Interviewer: Which surface of the target does this binder cover?

Designer: A helical face mixing lysines with hydrophobic side chains, plus a neighbouring strand and loops, on the crossover junction endodeoxyribonuclease RusA from Lactobacillaceae. All structures and binding changes here are computed, not measured.

Interviewer: The target sequence is: MKLVFEIEPVEQARPRATRMGRGIRLYDPKKVSVYKKQLAMMCKFQYKQAPLTGPLKVELNFFRHVQSSLSKKERALRLSGSHRPVVKPDTDNYIKSTLDGLNGLLWEDDNQIVDLVAHKYYSDNPRVEIEVTQLNELHN

The starting minibinder, 75 residues long, is: DFVDELDPEDFQLFMAGFYKILAVIAERLGRPELAEEYRRSAARGRLKRSDLDRAAESYIRLKEEEAEAEEEAEQ

This is the structural model for those sequences.
Amino acid sequence: MKLVFEIEPVEQARPRATRMGRGIRLYDPKKVSVYKKQLAMMCKFQYKQAPLTGPLKVELNFFRHVQSSLSKKERALRLSGSHRPVVKPDTDNYIKSTLDGLNGLLWEDDNQIVDLVAHKYYSDNPRVEIEVTQLNELHN
Amino acid sequence: DFVDELDPEDFQLFMAGFYKILAVIAERLGRPELAEEYRRSAARGRLKRSDLDRAAESYIRLKEEEAEAEEEAEQ
């Protein structure tokens, strides 16, 4: 099963702290918080079934924008995949925010993910692609 | 719904982002005037729950159009 989300990935950032009443509350910065909610909404519209259960294989493909001030040659190399992102944000922080945004929607909990593959690319079409395979055996 | 829990400022950010997503899809479908209309909506401010409902219907329809176009291109 494959889902496509037409949104540039946003890394998980360190939680911020604020004083609320009796204590300290940890919360996500606004950019990543909104990203997770946009993912959640798009997921609810594309996947209208109960969250997947059991062991999962997940492939994540992250496509970030290509900077506008590049030479024509460098731009072509990025779009072809010959030059991939070797800069921040780190791939693991893209994974963390994205999996968190889909918990309780696509799957019950990301602890079900027993096989995880992720790739980071450039594109003129920034997006997140997710392929999910259930590893359960089904007998007819 | 988790959208109902957003404060007004966060709801505006959420809606602006969603209209930008619609604009991206519209561009990909070769509908630049529609994409520009979505970009204007993203910048409008004072977006309401009824705007979300319309945007959601547009998202579903555009994704269906895209899926049909991709199936035809795979011949």

What does the replacement K63V do to the interaction?

Designer: It is predicted to loosen it greatly. Lys63, on the binder's third helix, forms a salt bridge with target Glu6. Valine is short and uncharged, so it cannot keep that pairing, and no reliable bound structure emerges.

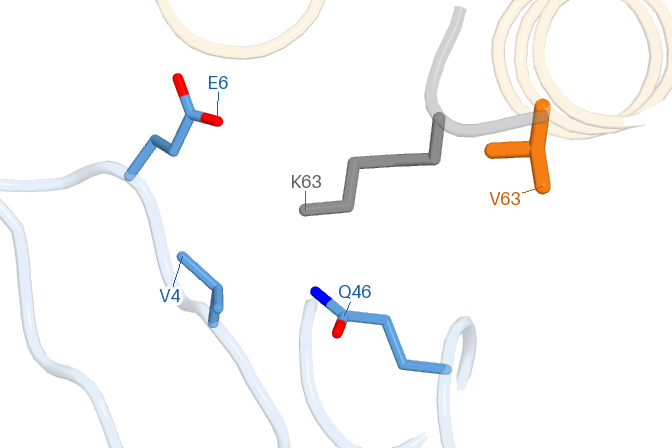
K63V, with the old side chain gray, the new one orange, and target Val4, Glu6 and Gln46 blue. Each close-up shows one of several predicted models, with close polar atoms joined by dashes; the text goes by what most predictions agree on, which may be fewer bonds.

Interviewer: Would you expect F14M, I21R and V24Y together to help engagement?

Designer: No, they should hinder it severely. In the binder's first helix, Phe14 rests against target Lys37, Gln38 and Met41, Ile21 meets target Glu6, Ile7 and Met42, and Val24 is peripheral. The variant cannot be placed confidently, and no single replacement can be blamed.

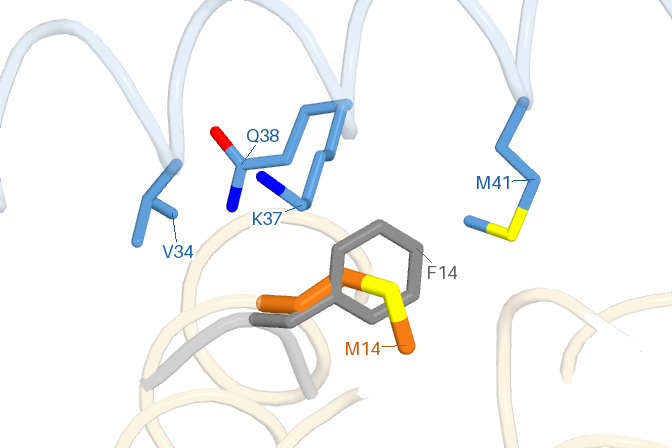
F14M, laid onto the earlier design's pose, beside target Lys37, Gln38 and Met41.

Interviewer: Would F18I be preferred over the current lead, still the starting design?

Designer: No, neither is predicted to bind better. Phenylalanine contacts target Met41 and Phe45, while isoleucine contacts Gln38 and Met41. Binder Asp1 also loses its salt bridge to target Lys44, apparently at little cost.

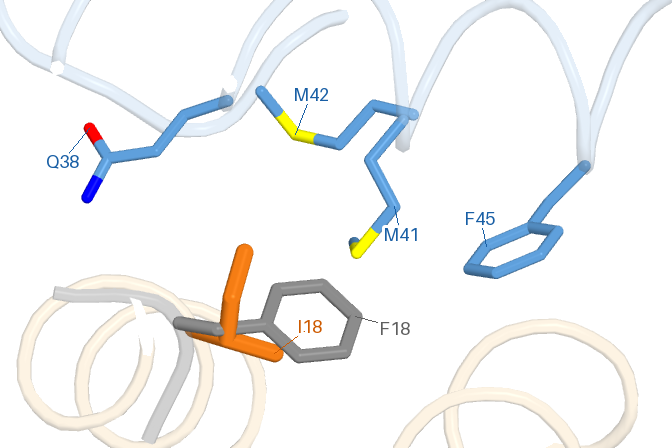
F18I among target Gln38, Met41, Met42 and Phe45.

Interviewer: Say we put in F18Y. Gain, loss or no real change?

Designer: A predicted loss, with no dependable pose. Tyrosine adds a hydroxyl to the ring lying against target Met41 and Phe45, and those greasy surroundings may suit a polar group poorly.

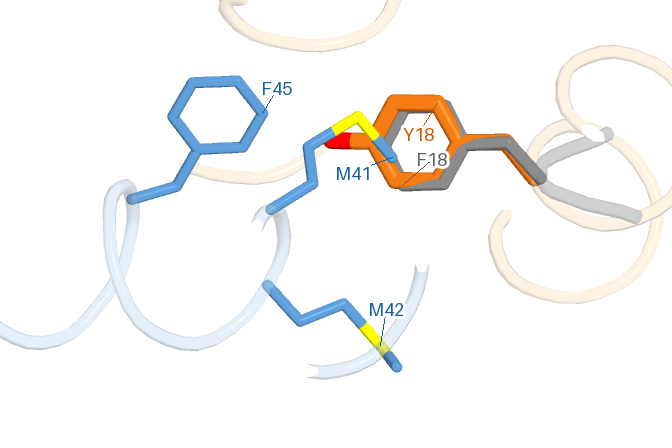
F18Y beside target Met41, Met42 and Phe45.

Interviewer: How would you categorise F2I for affinity?

Designer: As modelled, affinity-enhancing, so it becomes the current lead. In this binder loop, phenylalanine touches target Lys37 and Ala40, whereas isoleucine also reaches Met41 and Lys44. That broader fit seems to outweigh losing the salt bridge from binder Asp1.

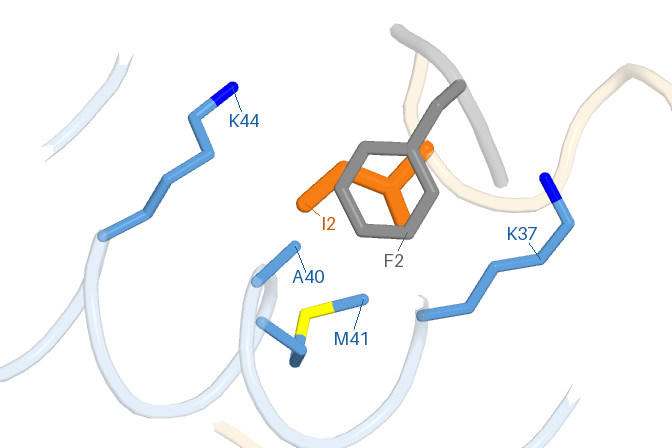
F2I against target Lys37, Ala40, Met41 and Lys44.

Interviewer: What do I2V, R28F and I60F do to the interaction?

Designer: They should loosen it sharply, and the pose becomes uncertain. Valine shortens the loop's contact residue, Phe28 cannot keep arginine's salt bridge to target Glu6, and Phe60 adds bulk where isoleucine meets target Phe45. Any of these could contribute.

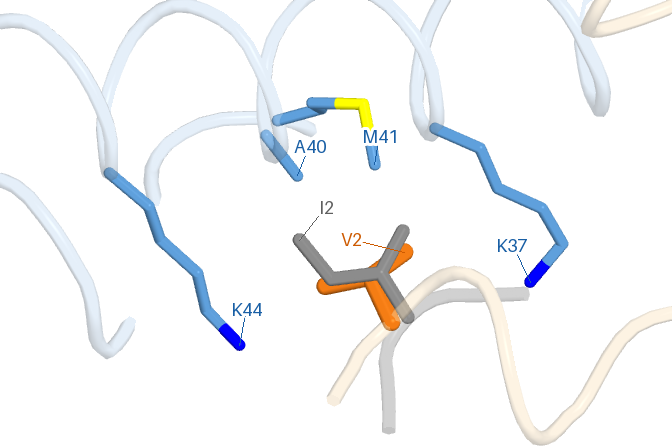
I2V near target Lys37, Ala40, Met41 and Lys44.

Interviewer: Would you expect D10E to help?

Designer: Yes, it should, and it is carried forward. Binder Asp10 forms a salt bridge with target Lys30; the longer glutamate instead lies against Lys30 and Val34. Binder Asp7 takes over the bridge and Glu9 also contacts that lysine, so the benefit may be shared.

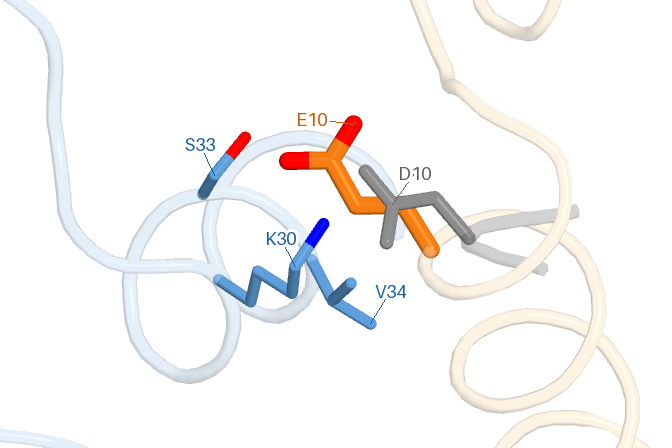
D10E beside target Lys30, Ser33 and Val34.

Interviewer: Would K63F be preferred over the current lead?

Designer: No, the lead is predicted to bind better. Phenylalanine settles against target Gln46, which apparently cannot make up for lysine's lost salt bridge to target Glu6.

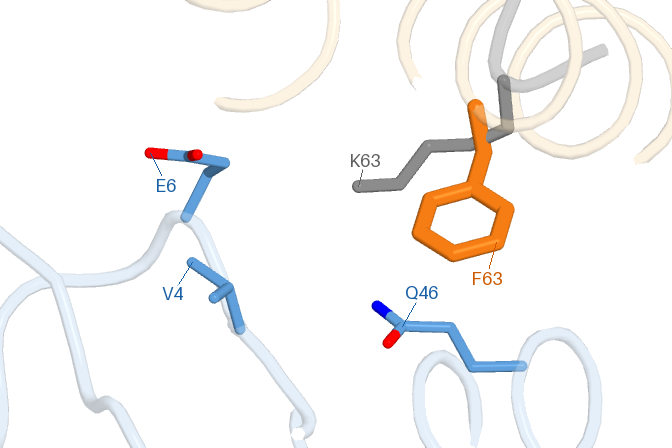
K63F near target Val4, Glu6 and Gln46.

Interviewer: With E9T, is there a gain or a loss?

Designer: No real change is predicted. Threonine still touches target Lys30 but gives up glutamate's salt bridge. Binder Asp7 also pairs with that lysine, perhaps making this charge redundant.

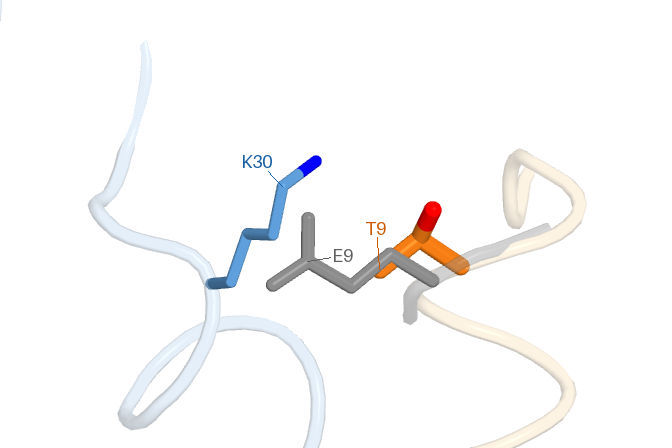
E9T beside target Lys30.

Interviewer: Categorise the pair F18L and I21A.

Designer: Affinity-enhancing in the prediction, and both are kept. Leu18 retains contact with target Met41, while Ala21 keeps target Glu6 but releases Ile7 and Met42. Binder Tyr59 gains a hydrogen bond to Glu6, and binder Lys63 one to the backbone of target Val4. Smaller side chains may let the third helix seat better, though neither replacement earns the credit alone.

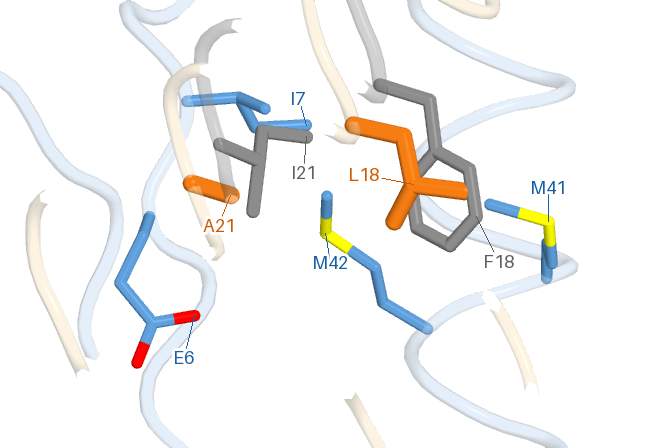
I21A and F18L with target Glu6, Ile7, Met41 and Met42.

Interviewer: What happens to the interaction with I25A and K63G?

Designer: It is expected to loosen drastically, with no trustworthy pose. Binder Ile25 and Lys63 both contact target Glu6, so trimming them probably strips support there. Glycine may also destabilise the helix.

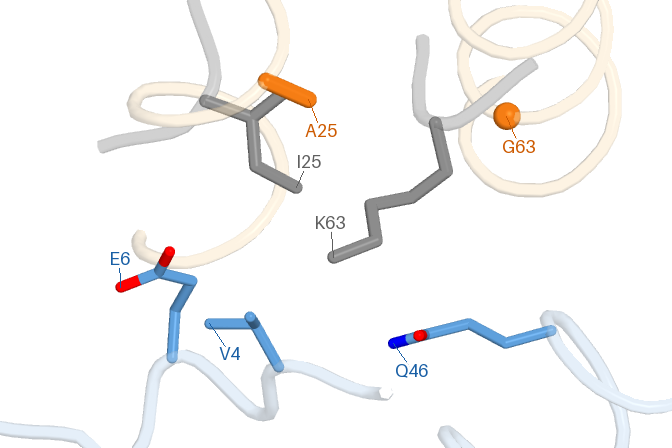
K63G and I25A near target Val4, Glu6 and Gln46.

Interviewer: Should F14D help the binder engage?

Designer: No, it should hinder engagement badly. The phenylalanine covers target Lys37, Gln38 and Met41, and the variant has no convincing placement. Aspartate likely fails to replace that nonpolar surface, and its charge is costly to bury.

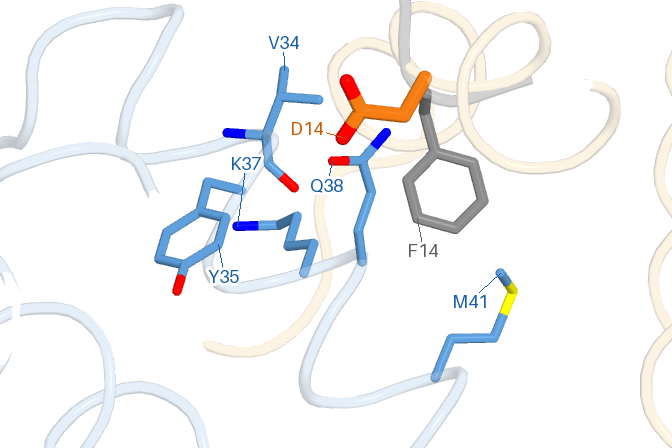
F14D, laid onto the earlier design's pose, beside target Val34, Lys37, Gln38 and Met41.

Interviewer: Would D7L be preferred over the current lead?

Designer: No, predicted binding is about equal. Aspartate's salt bridge to target Lys30 disappears, and leucine finds no lasting contact. Nearby binder Glu9 may be enough to partner that lysine.

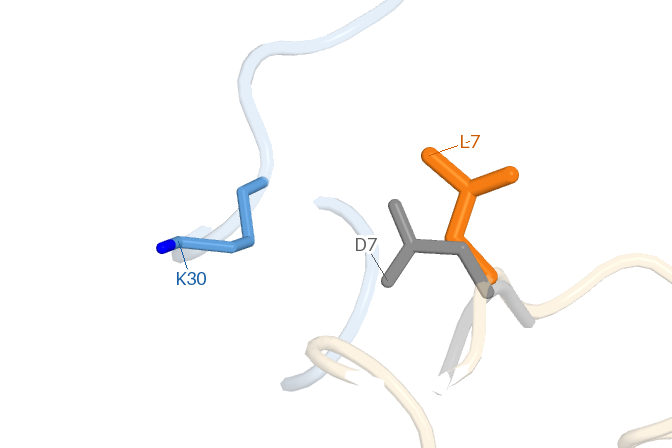
D7L near target Lys30.

Interviewer: Suppose we combine E10V, A21R and K63L. Gain, loss or neither?

Designer: A large predicted loss, with the pose unresolved. Valine removes an acid beside target Lys30, arginine puts bulk where alanine meets target Glu6, and leucine cannot form lysine's bridge to Glu6. This round cannot separate those effects.

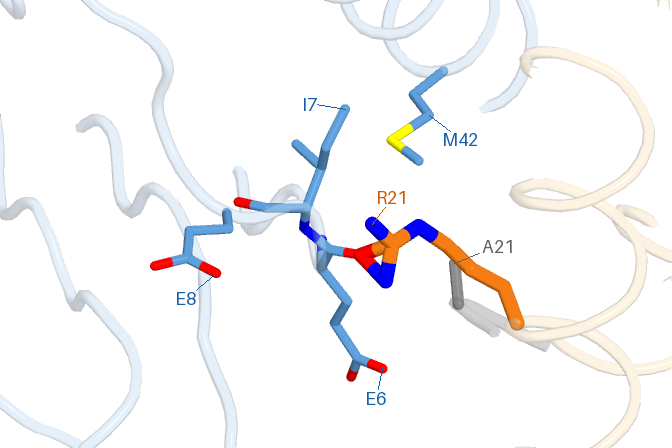
A21R among target Glu6, Ile7, Glu8 and Met42.

Interviewer: Which category does I25H fall into?

Designer: Strongly affinity-reducing, as computed. Histidine keeps isoleucine's contact with target Glu6 and even adds a hydrogen bond, while binder Arg28 stops packing there. The contacts do not readily explain so large a drop.

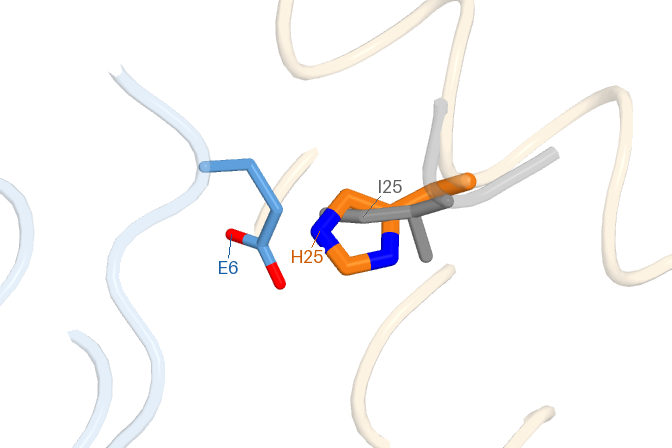
I25H beside target Glu6.

Interviewer: What does R28K do to the interaction?

Designer: Nothing notable; it is predicted to hold. Arginine forms a salt bridge with target Glu6, while lysine makes no persistent contact, so this bridge appears more dispensable than the one from binder Lys63.

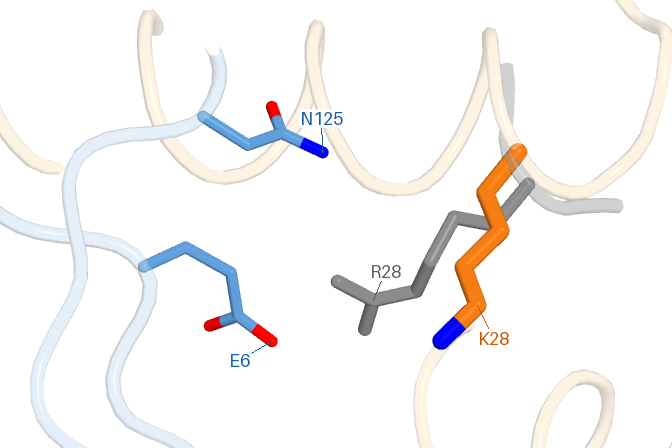
R28K near target Glu6 and Asn125.

Interviewer: Would you expect F14L with L18M to help?

Designer: No, modelled engagement seems unaffected. Leu14 still covers target Lys37, Gln38 and Met41, though the backbone hydrogen bond to Gln38 goes. Met18 trades target Met41 for Met42 and Phe45. Both stay hydrophobic, which may explain the tolerance.

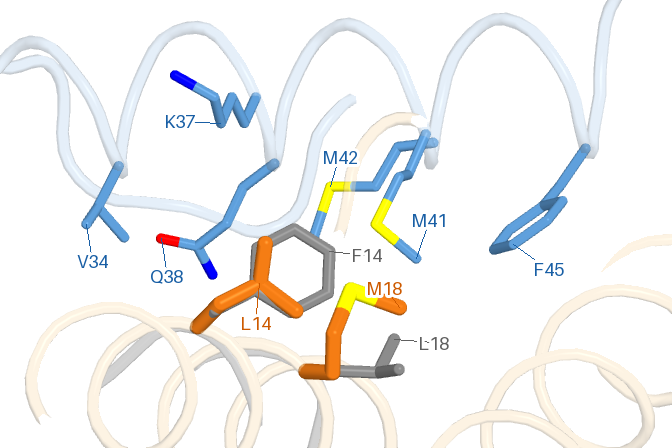
F14L and L18M along target Lys37, Gln38, Met41, Met42 and Phe45.

Interviewer: Would a variant with G17L, L52Y and E64D be preferred?

Designer: Yes, it is predicted to bind better and becomes the current lead. Leu17 grazes target Val34 as well as Ile7 and Gln38, Tyr52 brushes target Phe45 as well as Met41, and binder position 64 has no stable contact either way. Replacing glycine may steady the helix, but these faint contacts leave the cause open.

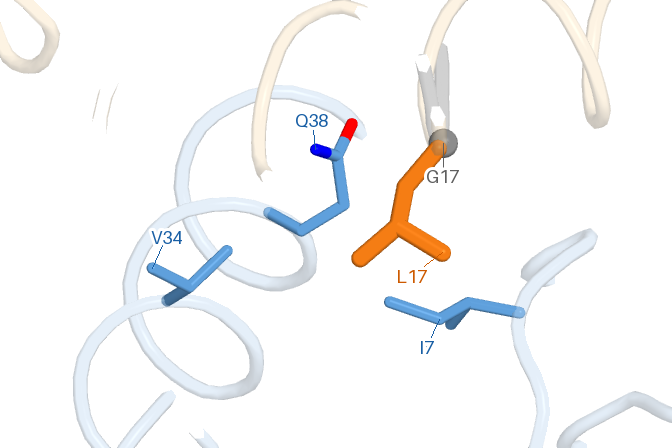
G17L near target Ile7, Val34 and Gln38.

Interviewer: Say we introduce L17I, R28K and Y59K. Gain, loss or no real change?

Designer: A large predicted loss. Binder Tyr59 hydrogen-bonds to target Glu6 and Gln46 and leans on Met42 and Phe45, whereas lysine only skims Met41 and Met42. Ile17 meets target Ile7 and Gln38, and Lys28 bridges to Glu6, but binder Ala21, Ile25 and Ala56 lose their packing. Removing tyrosine is a plausible cause, though it is not isolated.

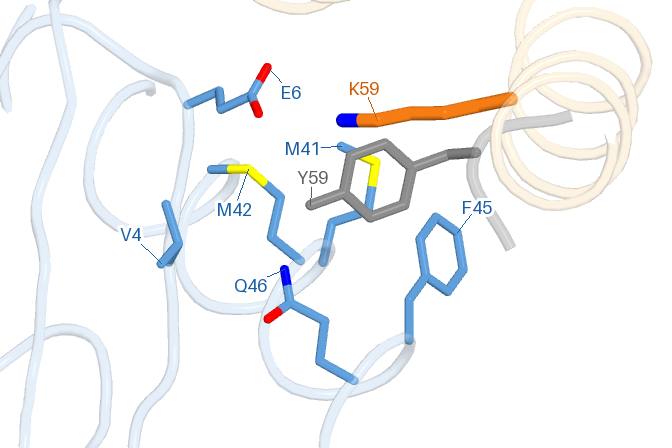
Y59K among target Glu6, Met41, Met42, Phe45 and Gln46.

Interviewer: Which design is best overall?

Designer: The one carrying F2I, D10E, G17L, F18L, I21A, L52Y and E64D. It is predicted to bind far better than the start, with a confidently modelled interface. Its sequence is: DIVDELDPEEFQLFMALLYKALAVIAERLGRPELAEEYRRSAARGRLKRSDYDRAAESYIRLKDEEAEAEEEAEQ

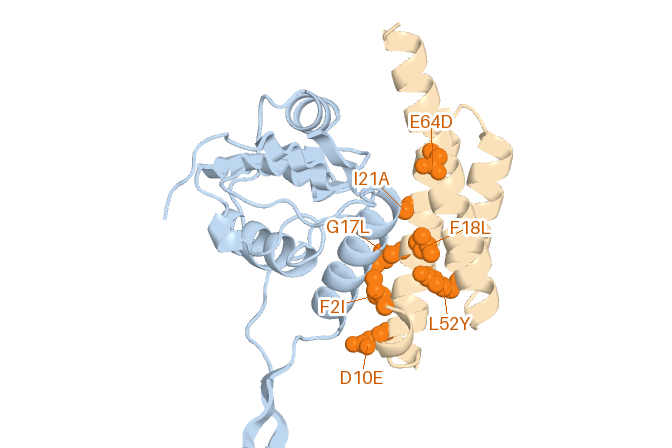
The final complex, with the target pale blue, the binder pale orange and side chains that differ from the start as orange spheres.

Interviewer: What does this target want from a binder?

Designer: The predictions favor hydrophobic cover along the target helix from Val34 to Phe45: isoleucine at binder position 2, a large nonpolar residue at 14 and a nonpolar one at 18. Around target Glu6, they favor binder Lys63 and Ile25, with Tyr59 and a small residue at 21 supported only by combined replacements. Near target Lys30 they favor binder Glu10, while the acid at either 7 or 9 can go.

On the binder, they argue against aspartate at 14, tyrosine at 18, histidine at 25 and losing the positive charge at 63.